# Binder replacements at the surface of HesB

The target is the Fe-S cluster assembly protein HesB from Microbacteriaceae, or possibly one domain of it.

Target sequence: MLTISENAATIIKGLVNQIELENDAGLRIGTKPDDAKGLGLAIAPAPNEGDQVVERDGSRVFLDPAAAPELTDKELDALIDGDTFRFSLRTRS

Starting binder sequence: MEVKEYEYIKKGKKLYLPVKSEDGTALTALLRVDEEDEEEIAYVFLLPATDDKKKLEKVIEILDEYDAEEMEKLLDEVKKEIKEVFQ

This is the structural model for those sequences.
């Protein structure tokens, strides 16, 4: 199952609030529009139908069904740099 | 702000996703997604609210000059250039 770091959970909640989305919003991980093998990240107001929802400490991450198998060994991490948010998705060590 | 649909703007291996305000009248953020096989990185740049599409195009133009390595190393310079668009 995808792991959400403590930092990522805090930062997702802050980002959703700062861009004034509802509390149901979260980060979505899916396939790229023109490359079904590529993973992409987006901000979504709600999960798409069929998405897996992963929660940590009130943060929500939505996994496209096609992407979910690729994410079982991944960790989502995040940093904040002033008013810029940086998300990374990497294989757990 | 309400984000109901995604319209990616693709430039090579970079994806840009504008984020609109709740009433849809202004842009308030821009995502840039870089994808690498071992790590995928997305940057979210908060923008002053704007309805000016020329400013969005300029911000994307600025971001597209930096590859993934440059973006991480030179993020402070990138942010300064973006702020100048909205001066």
């Amino acid at each position: 199952m995808l792991t959400i770091s403590e930092n990522a959970a805090t930062i997702i909640k802050g980002l959703v609030n700062q861009i004034e989305l509802e509390n149901d919003a979260g980060l979505r991980i899916g396939t790229k529009p023109d490359d079904a093998k590529g993973l992409g990240l987006a901000i979504a107001p709600a999960p798409n139908e069929g998405d897996q929802v992963v929660e940590r400490d009130g943060s929500r991450v939505f996994l496209d069904p096609a992407a979910a198998p690729e994410l079982t060994d991944k960790e989502l991490d995040a940093l904040i740099d002033g008013d810029t948010f940086r998300f990374s998705l990497r294989t757990r060590s | 702000m309400e984000v109901k649909e995604y319209e990616y703007i693709k430039k090579g291996k970079k994806l840009y996703l504008p984020v609109k305000s709740e009433d849809g009248t202004a842009l308030t953020a821009l995502l840039r997604v870089d994808e690498e096989d071992e790590e995928e990185i997305a940057y979210v740049f908060l923008l002053p609210a704007t309805d000016d599409k020329k400013k969005l195009e300029k911000v994307i133009e600025i971001l597209d000059e930096y590859d993934a390595e440059e973006m991480e190393k030179l993020l402070d310079e990138v942010k300064k250039e973006i702020k100048e668009v909205f001066q």

All structures and binding effects described here were computed, and none was measured.

## 1. Met1→Trp/Leu46→Tyr

In the starting binder, the first reference, Met1 made no lasting contact with the target. Leu46, on the fourth strand, lay against target Gln18 and Phe85. The variant ranked far lower, and its position on the target could not be modelled reliably. Tyrosine may be too bulky or polar for the site that held leucine, but the tryptophan could also be responsible.

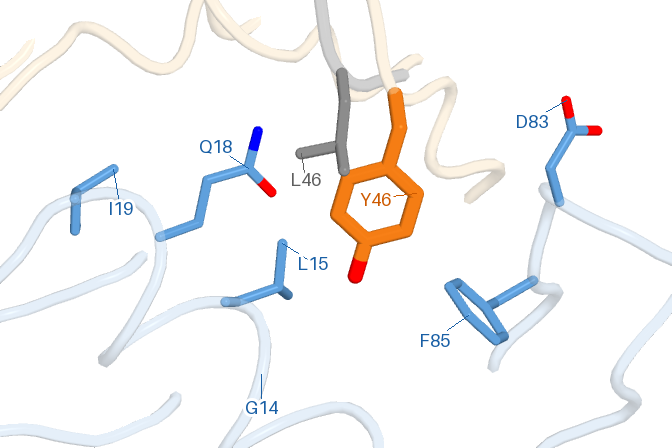
Binder Leu46→Tyr near target Gln18 and Phe85, with the old side chain in gray, the new one in orange and target residues in blue. The close-ups each come from a single predicted structure, whose polar contacts are dashed; the text follows the consensus of the predictions, so the two can differ.

## 2. Val19→Phe/Val33→Trp

Binder Val19, on the second strand, only grazed target Ile19, as loop residue Val33 did target Leu41. Predicted affinity decreased with the pair. Neither ring found a steady partner, and the binder shifted. Its Tyr8 left target Pro33 and its Glu35 lost a salt bridge to target Lys32, although its Arg32 reached target Gly38. The added bulk seems to have disturbed the fit without filling anything useful.

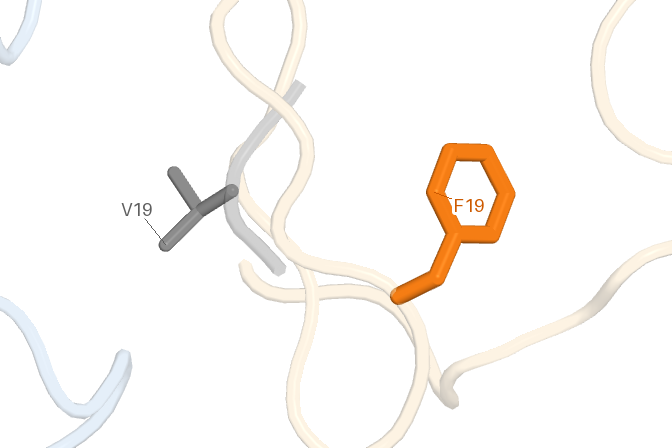
Binder Val19→Phe, with the old binder laid onto the new pose and no target residue close enough to draw.

## 3. Val3→Ile

Val3, in a loop near the binder's N terminus, rested on target Pro45. Adding this one methylene lowered the ranking and left the docking uncertain. The contacts do not explain why so conservative a replacement mattered.

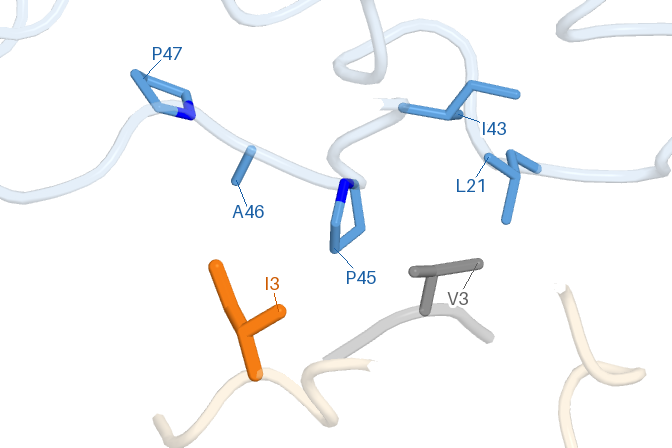
Binder Val3→Ile near target Pro45, with the variant laid onto the earlier design's pose.

## 4. Glu35→Met

Binder loop residue Glu35 lay along target Lys32 and formed a salt bridge with it. With methionine, predicted affinity decreased sharply, and no dependable complex emerged. Methionine can offer a lysine nonpolar contact but cannot pair with its charge, which may have mattered in this reference.

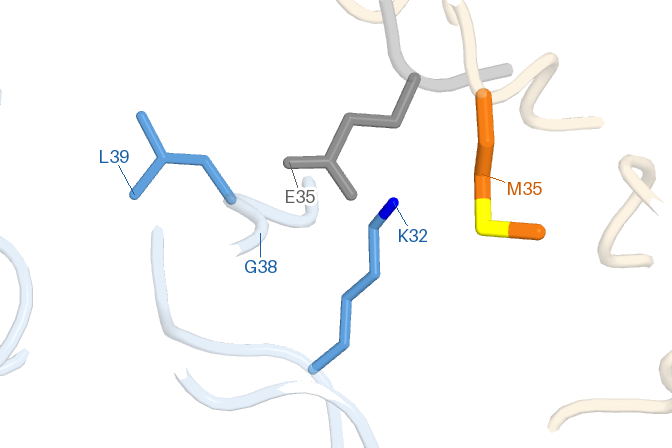
Binder Glu35→Met beside target Lys32, Gly38 and Leu39.

## 5. Leu31→Ile/Leu75→Phe

Leu31, on the binder's third strand, touched target Ile43, while Leu75, on its second helix, sat against target Asp81 and Thr84. This variant ranked much lower and could not be placed with confidence. Both replacements stay hydrophobic, so shape is a plausible cause: isoleucine branches nearer the backbone, and phenylalanine is larger and flatter. Their effects cannot be separated.

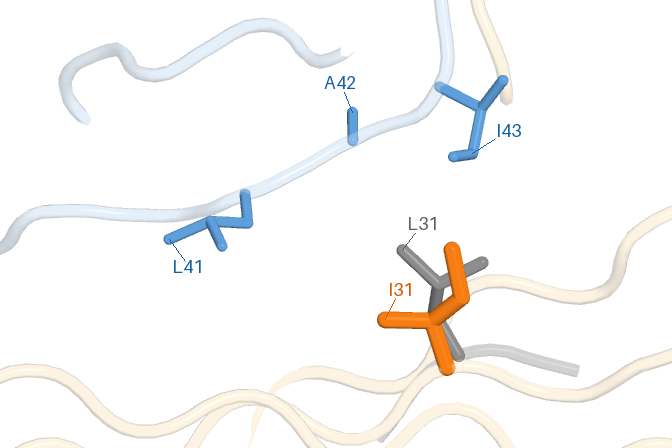
Binder Leu31→Ile next to target Leu41, Ala42 and Ile43.

## 6. Asp37→Asn/Glu81→Lys

Neither binder Asp37, in a loop, nor binder Glu81, on the second helix, had a persistent target contact. Predicted affinity increased, and both replacements were carried into the new reference.

The new side chains made no steady contact either. Elsewhere, binder Ser21 gained a hydrogen bond to the backbone of target Ile19, and binder Leu30 settled on target Gly40. The Glu35 bridge to target Lys32 disappeared, so it was evidently dispensable here. A close approach between Glu22 of each chain gave way to one between binder Asp23 and target Glu20. Making the binder less negative may suit this acidic target, though neither replacement can be credited alone.

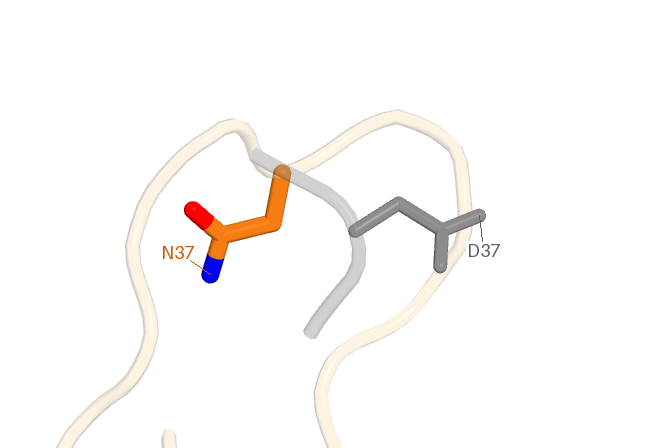
Binder Asp37→Asn, with the old binder laid onto the new pose and no target residue near enough to show.

## 7. Glu40→His

Binder Glu40 was hydrogen-bonded, backbone to backbone, to target Leu89, as part of the pairing between the binder's fourth strand and a target strand. The ranking fell a long way. Histidine lost that bond and only brushed target Arg86, Phe87 and Ser88. The binder moved, breaking the salt bridge from its Lys10 to target Asp34, and regaining the Glu35 bridge did not compensate. The side chain probably helps determine whether the backbone here can pair.

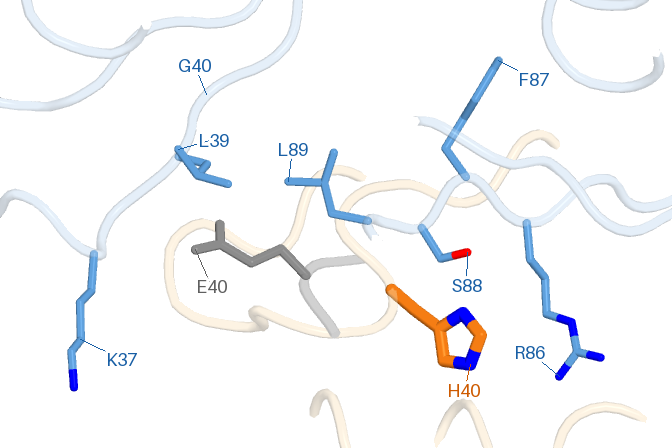
Binder Glu40→His near target Arg86, Phe87, Ser88 and Leu89.

## 8. Val3→Trp/Val44→Glu

Binder Val3 still leaned on target Pro45. Binder Val44 nestled against target Leu15 and Phe87 and shared a backbone hydrogen bond with target Phe85. A large decrease in predicted affinity followed, with no trustworthy binding geometry. Burying a carboxylate among leucine and phenylalanine side chains should be costly, so Glu44 is the natural suspect, but position 3 had already proved sensitive.

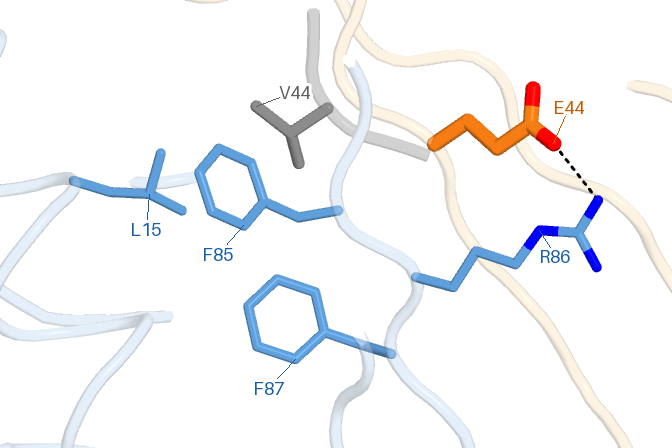
Binder Val44→Glu among target Leu15, Phe85 and Phe87.

## 9. Ala42→Trp/Leu46→Trp

Binder Ala42 paired through its backbone with target Phe87, and binder Leu46 contacted target Leu15, Gln18 and Phe85. The double replacement ranked lower. Trp42 kept the backbone bond and touched target Leu41, but Trp46 exchanged the leucine's partners for target Ile19. Binder Ser21 and Leu30 also lost their contacts. The rings may have been accommodated at the expense of the surrounding fit.

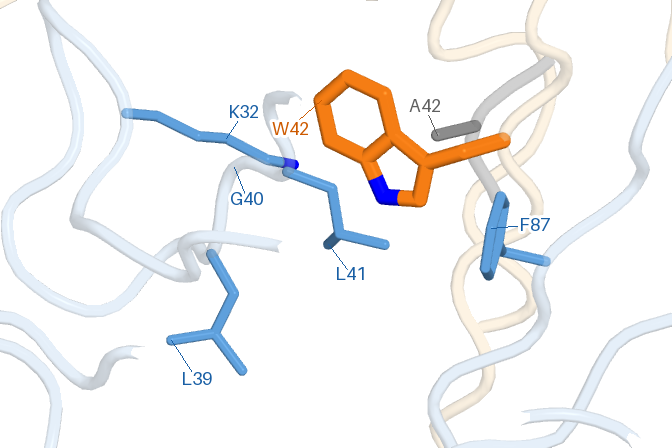
Binder Ala42→Trp near target Leu39, Leu41 and Phe87.

## 10. Ala42→Tyr

Here binder Ala42, with its backbone bond to target Phe87, was replaced alone. Predicted affinity decreased steeply. Tyrosine preserved the bond and reached target Leu41, but the binder shifted. Its Lys79 gained a salt bridge to target Asp83, while its Lys10, Ser21 and Leu30 lost contacts. A ring here appears to displace other parts of the interface. Size cannot be the whole story, since the variant with the larger tryptophan suffered less.

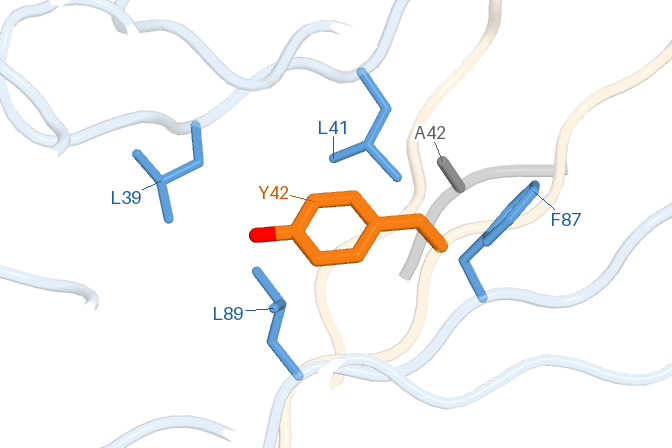
Binder Ala42→Tyr with target Leu39, Leu41, Phe87 and Leu89.

## 11. Glu39→Ile

Glu39, on the binder's fourth strand, formed a salt bridge with target Arg86 and lay against target Ser88 and Arg90. Isoleucine ranked far below the reference. It touched target Leu89 instead, and the binder lost hydrogen bonds from Glu40 to target Leu89 and from Tyr43 to target Arg86. Some new packing elsewhere did not make up for this. An acid between the target's arginines probably helps hold the strand in place.

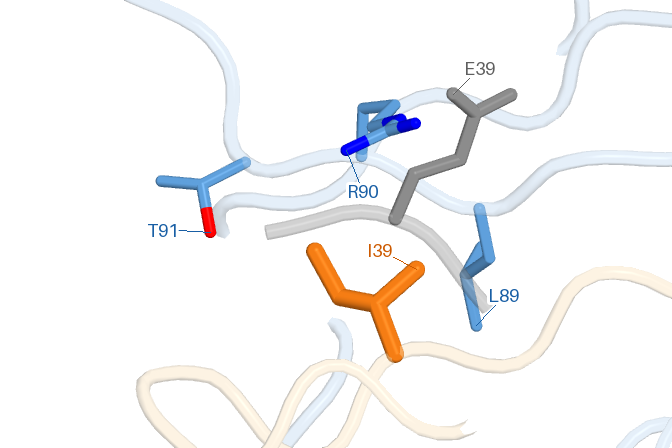
Binder Glu39→Ile near target Leu89, Arg90 and Thr91, with the old binder laid onto the new pose.

## 12. Lys79→Leu

From the binder's second helix, Lys79 lay against target Asp81, forming a salt bridge with its side chain and a hydrogen bond with its backbone. The replacement decreased predicted affinity. Leucine made only glancing contact with target Asp81 and Thr84, presumably because it lacks both the reach and the charged amino group that this site rewards.

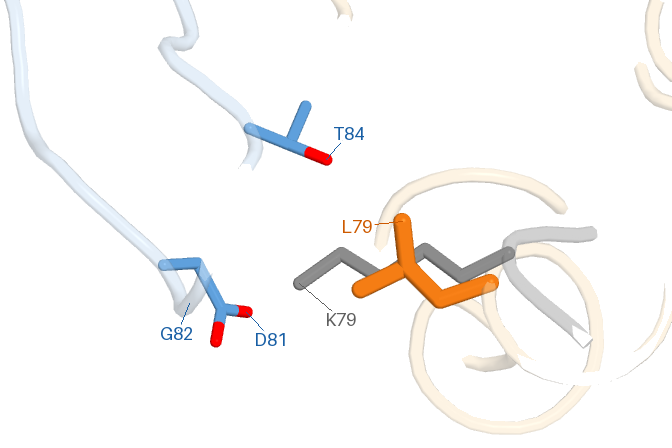
Binder Lys79→Leu beside target Asp81, Gly82 and Thr84.

## 13. Glu39→Arg

This variant reversed the charge of binder Glu39, the partner of target Arg86, Ser88 and Arg90. It ranked much lower. Arg39 found no stable contact, and the hydrogen bond from binder Tyr43 to target Arg86 was again lost. Repulsion may have contributed, but neutral isoleucine also fared badly, so loss of the carboxylate is the explanation that fits both.

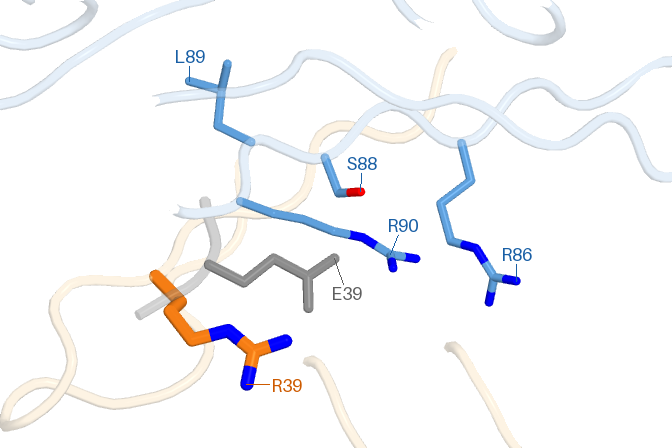
Binder Glu39→Arg near target Arg86, Ser88 and Arg90.

## 14. Ala42→Glu/Tyr43→Ala

Binder Ala42 was backbone-paired with target Phe87, while its neighbor Tyr43 lay along target Arg86 and hydrogen-bonded to it. Predicted affinity decreased greatly, and the model gave no convincing arrangement of the two chains. The pair puts a charge near target Leu41 and Phe87 and strips away a partner of Arg86. Either could account for the loss.

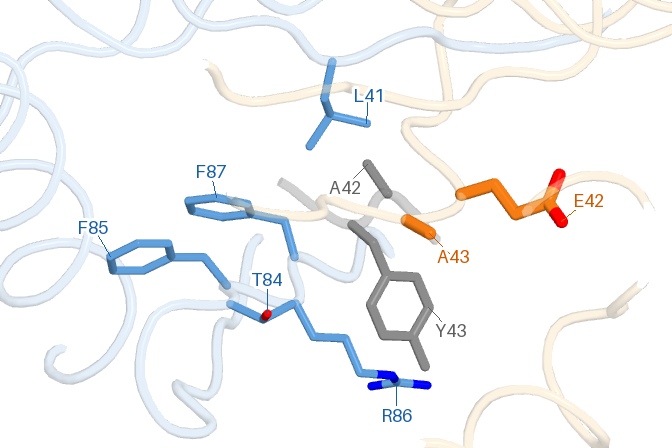
Binder Ala42→Glu/Tyr43→Ala near target Leu41, Arg86 and Phe87, with the variant laid onto the earlier design's pose.

## 15. Val19→Gln

In the current reference, binder Val19 just reached target Ile43. Glutamine ranked higher, and this variant became the reference.

Gln19 lay against target Ile43 and hydrogen-bonded to its backbone. That apparently outweighed the loss of binder Ser21's hydrogen bond and of contacts from binder Leu30 to target Leu41 and binder Val44 to target Leu15. A flexible amide can satisfy a backbone group on a target strand, which neither valine nor the phenylalanine tried earlier can do with its side chain.

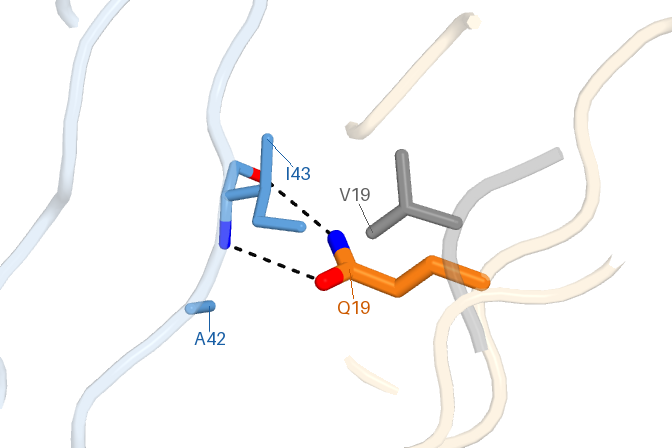
Binder Val19→Gln beside target Ala42 and Ile43.

## 16. Tyr43→Leu

Binder Tyr43, which both rested on target Arg86 and hydrogen-bonded to it, was now replaced alone. Predicted affinity decreased. Leucine kept contact with the arginine but lost the hydrogen bond, and binder Leu30 picked up target Lys32. Nonpolar contact alone seems a poor substitute for the ring and its hydroxyl.

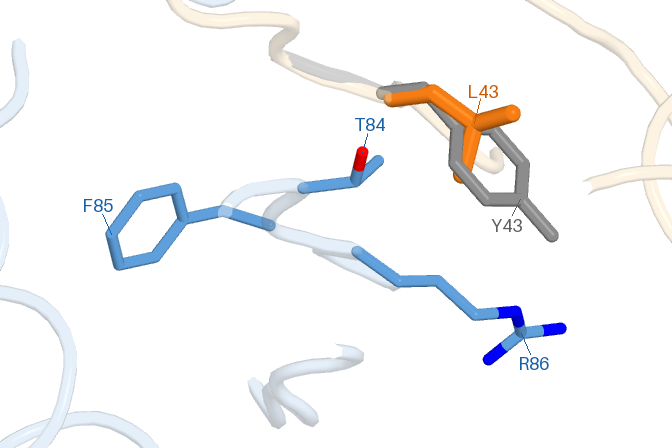
Binder Tyr43→Leu near target Thr84, Phe85 and Arg86.

## 17. Val3→Ile/Val44→Ile

By now binder Val3 only skimmed target Asn48. Binder Val44 sat against target Phe85 and Phe87, with its backbone bonded to Phe85. The ranking was essentially unchanged, and the reference was retained. Ile3 had no steady partner, while Ile44 kept the backbone bond and contacted target Ile43 and Phe87. This site appears to tolerate a slightly larger branched hydrophobe, although opposing effects of the two replacements cannot be excluded.

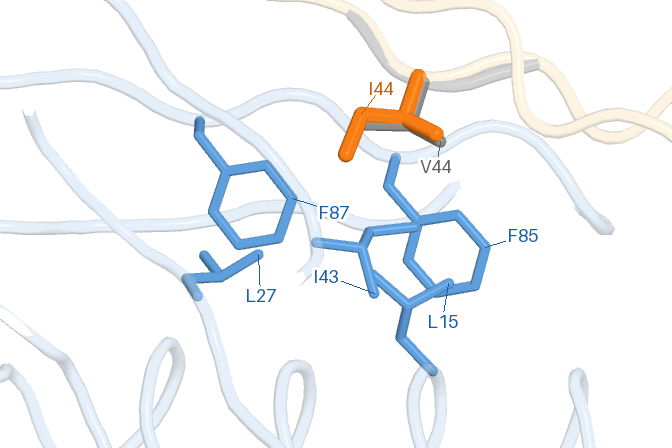
Binder Val44→Ile among target Leu15, Ile43, Phe85 and Phe87.

## The resulting design

The best design was variant 15, carrying Val19→Gln/Asp37→Asn/Glu81→Lys. It ranked far higher than the starting binder, and its interface was predicted with confidence.

Final binder sequence: MEVKEYEYIKKGKKLYLPQKSEDGTALTALLRVDEENEEEIAYVFLLPATDDKKKLEKVIEILDEYDAEEMEKLLDEVKKKIKEVFQ

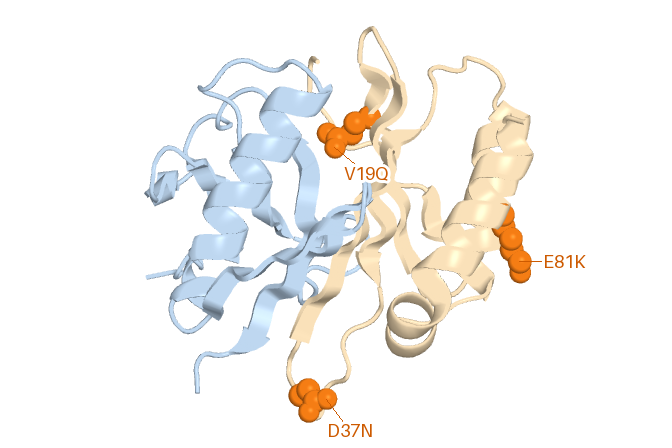
The final complex, with the target in pale blue, the binder in pale orange and the side chains that differ from the start as orange spheres.

## What the predictions favor

The modelled interface rests on strand pairing, with binder Glu40, Ala42 and Val44 bonded through their backbones to target Leu89, Phe87 and Phe85. Along this binder strand, the predictions favor glutamate at 39 and 40, alanine at 42, and tyrosine at 43 against target Arg86. Position 44 suits valine or perhaps isoleucine, and leucine at 46 fits against target Gln18, Ile19 and Phe85.

Around that core, they favor specific polar partners: binder Gln19 for the backbone of target Ile43, and binder Lys79 for target Asp81. Binder Lys10 also pairs with target Asp34, though it was never replaced. Less negative charge away from the contacts may help, on the evidence of Asn37 and Lys81 together.

The predictions argue against removing the acid at binder position 39 or 40, and against trading Tyr43 or Lys79 for leucine. Charges at 42 or 44 also look unwise, although they were tried only alongside other replacements. Extra aromatic bulk was the most consistent warning, as every variant that introduced phenylalanine, tyrosine or tryptophan ranked below its reference.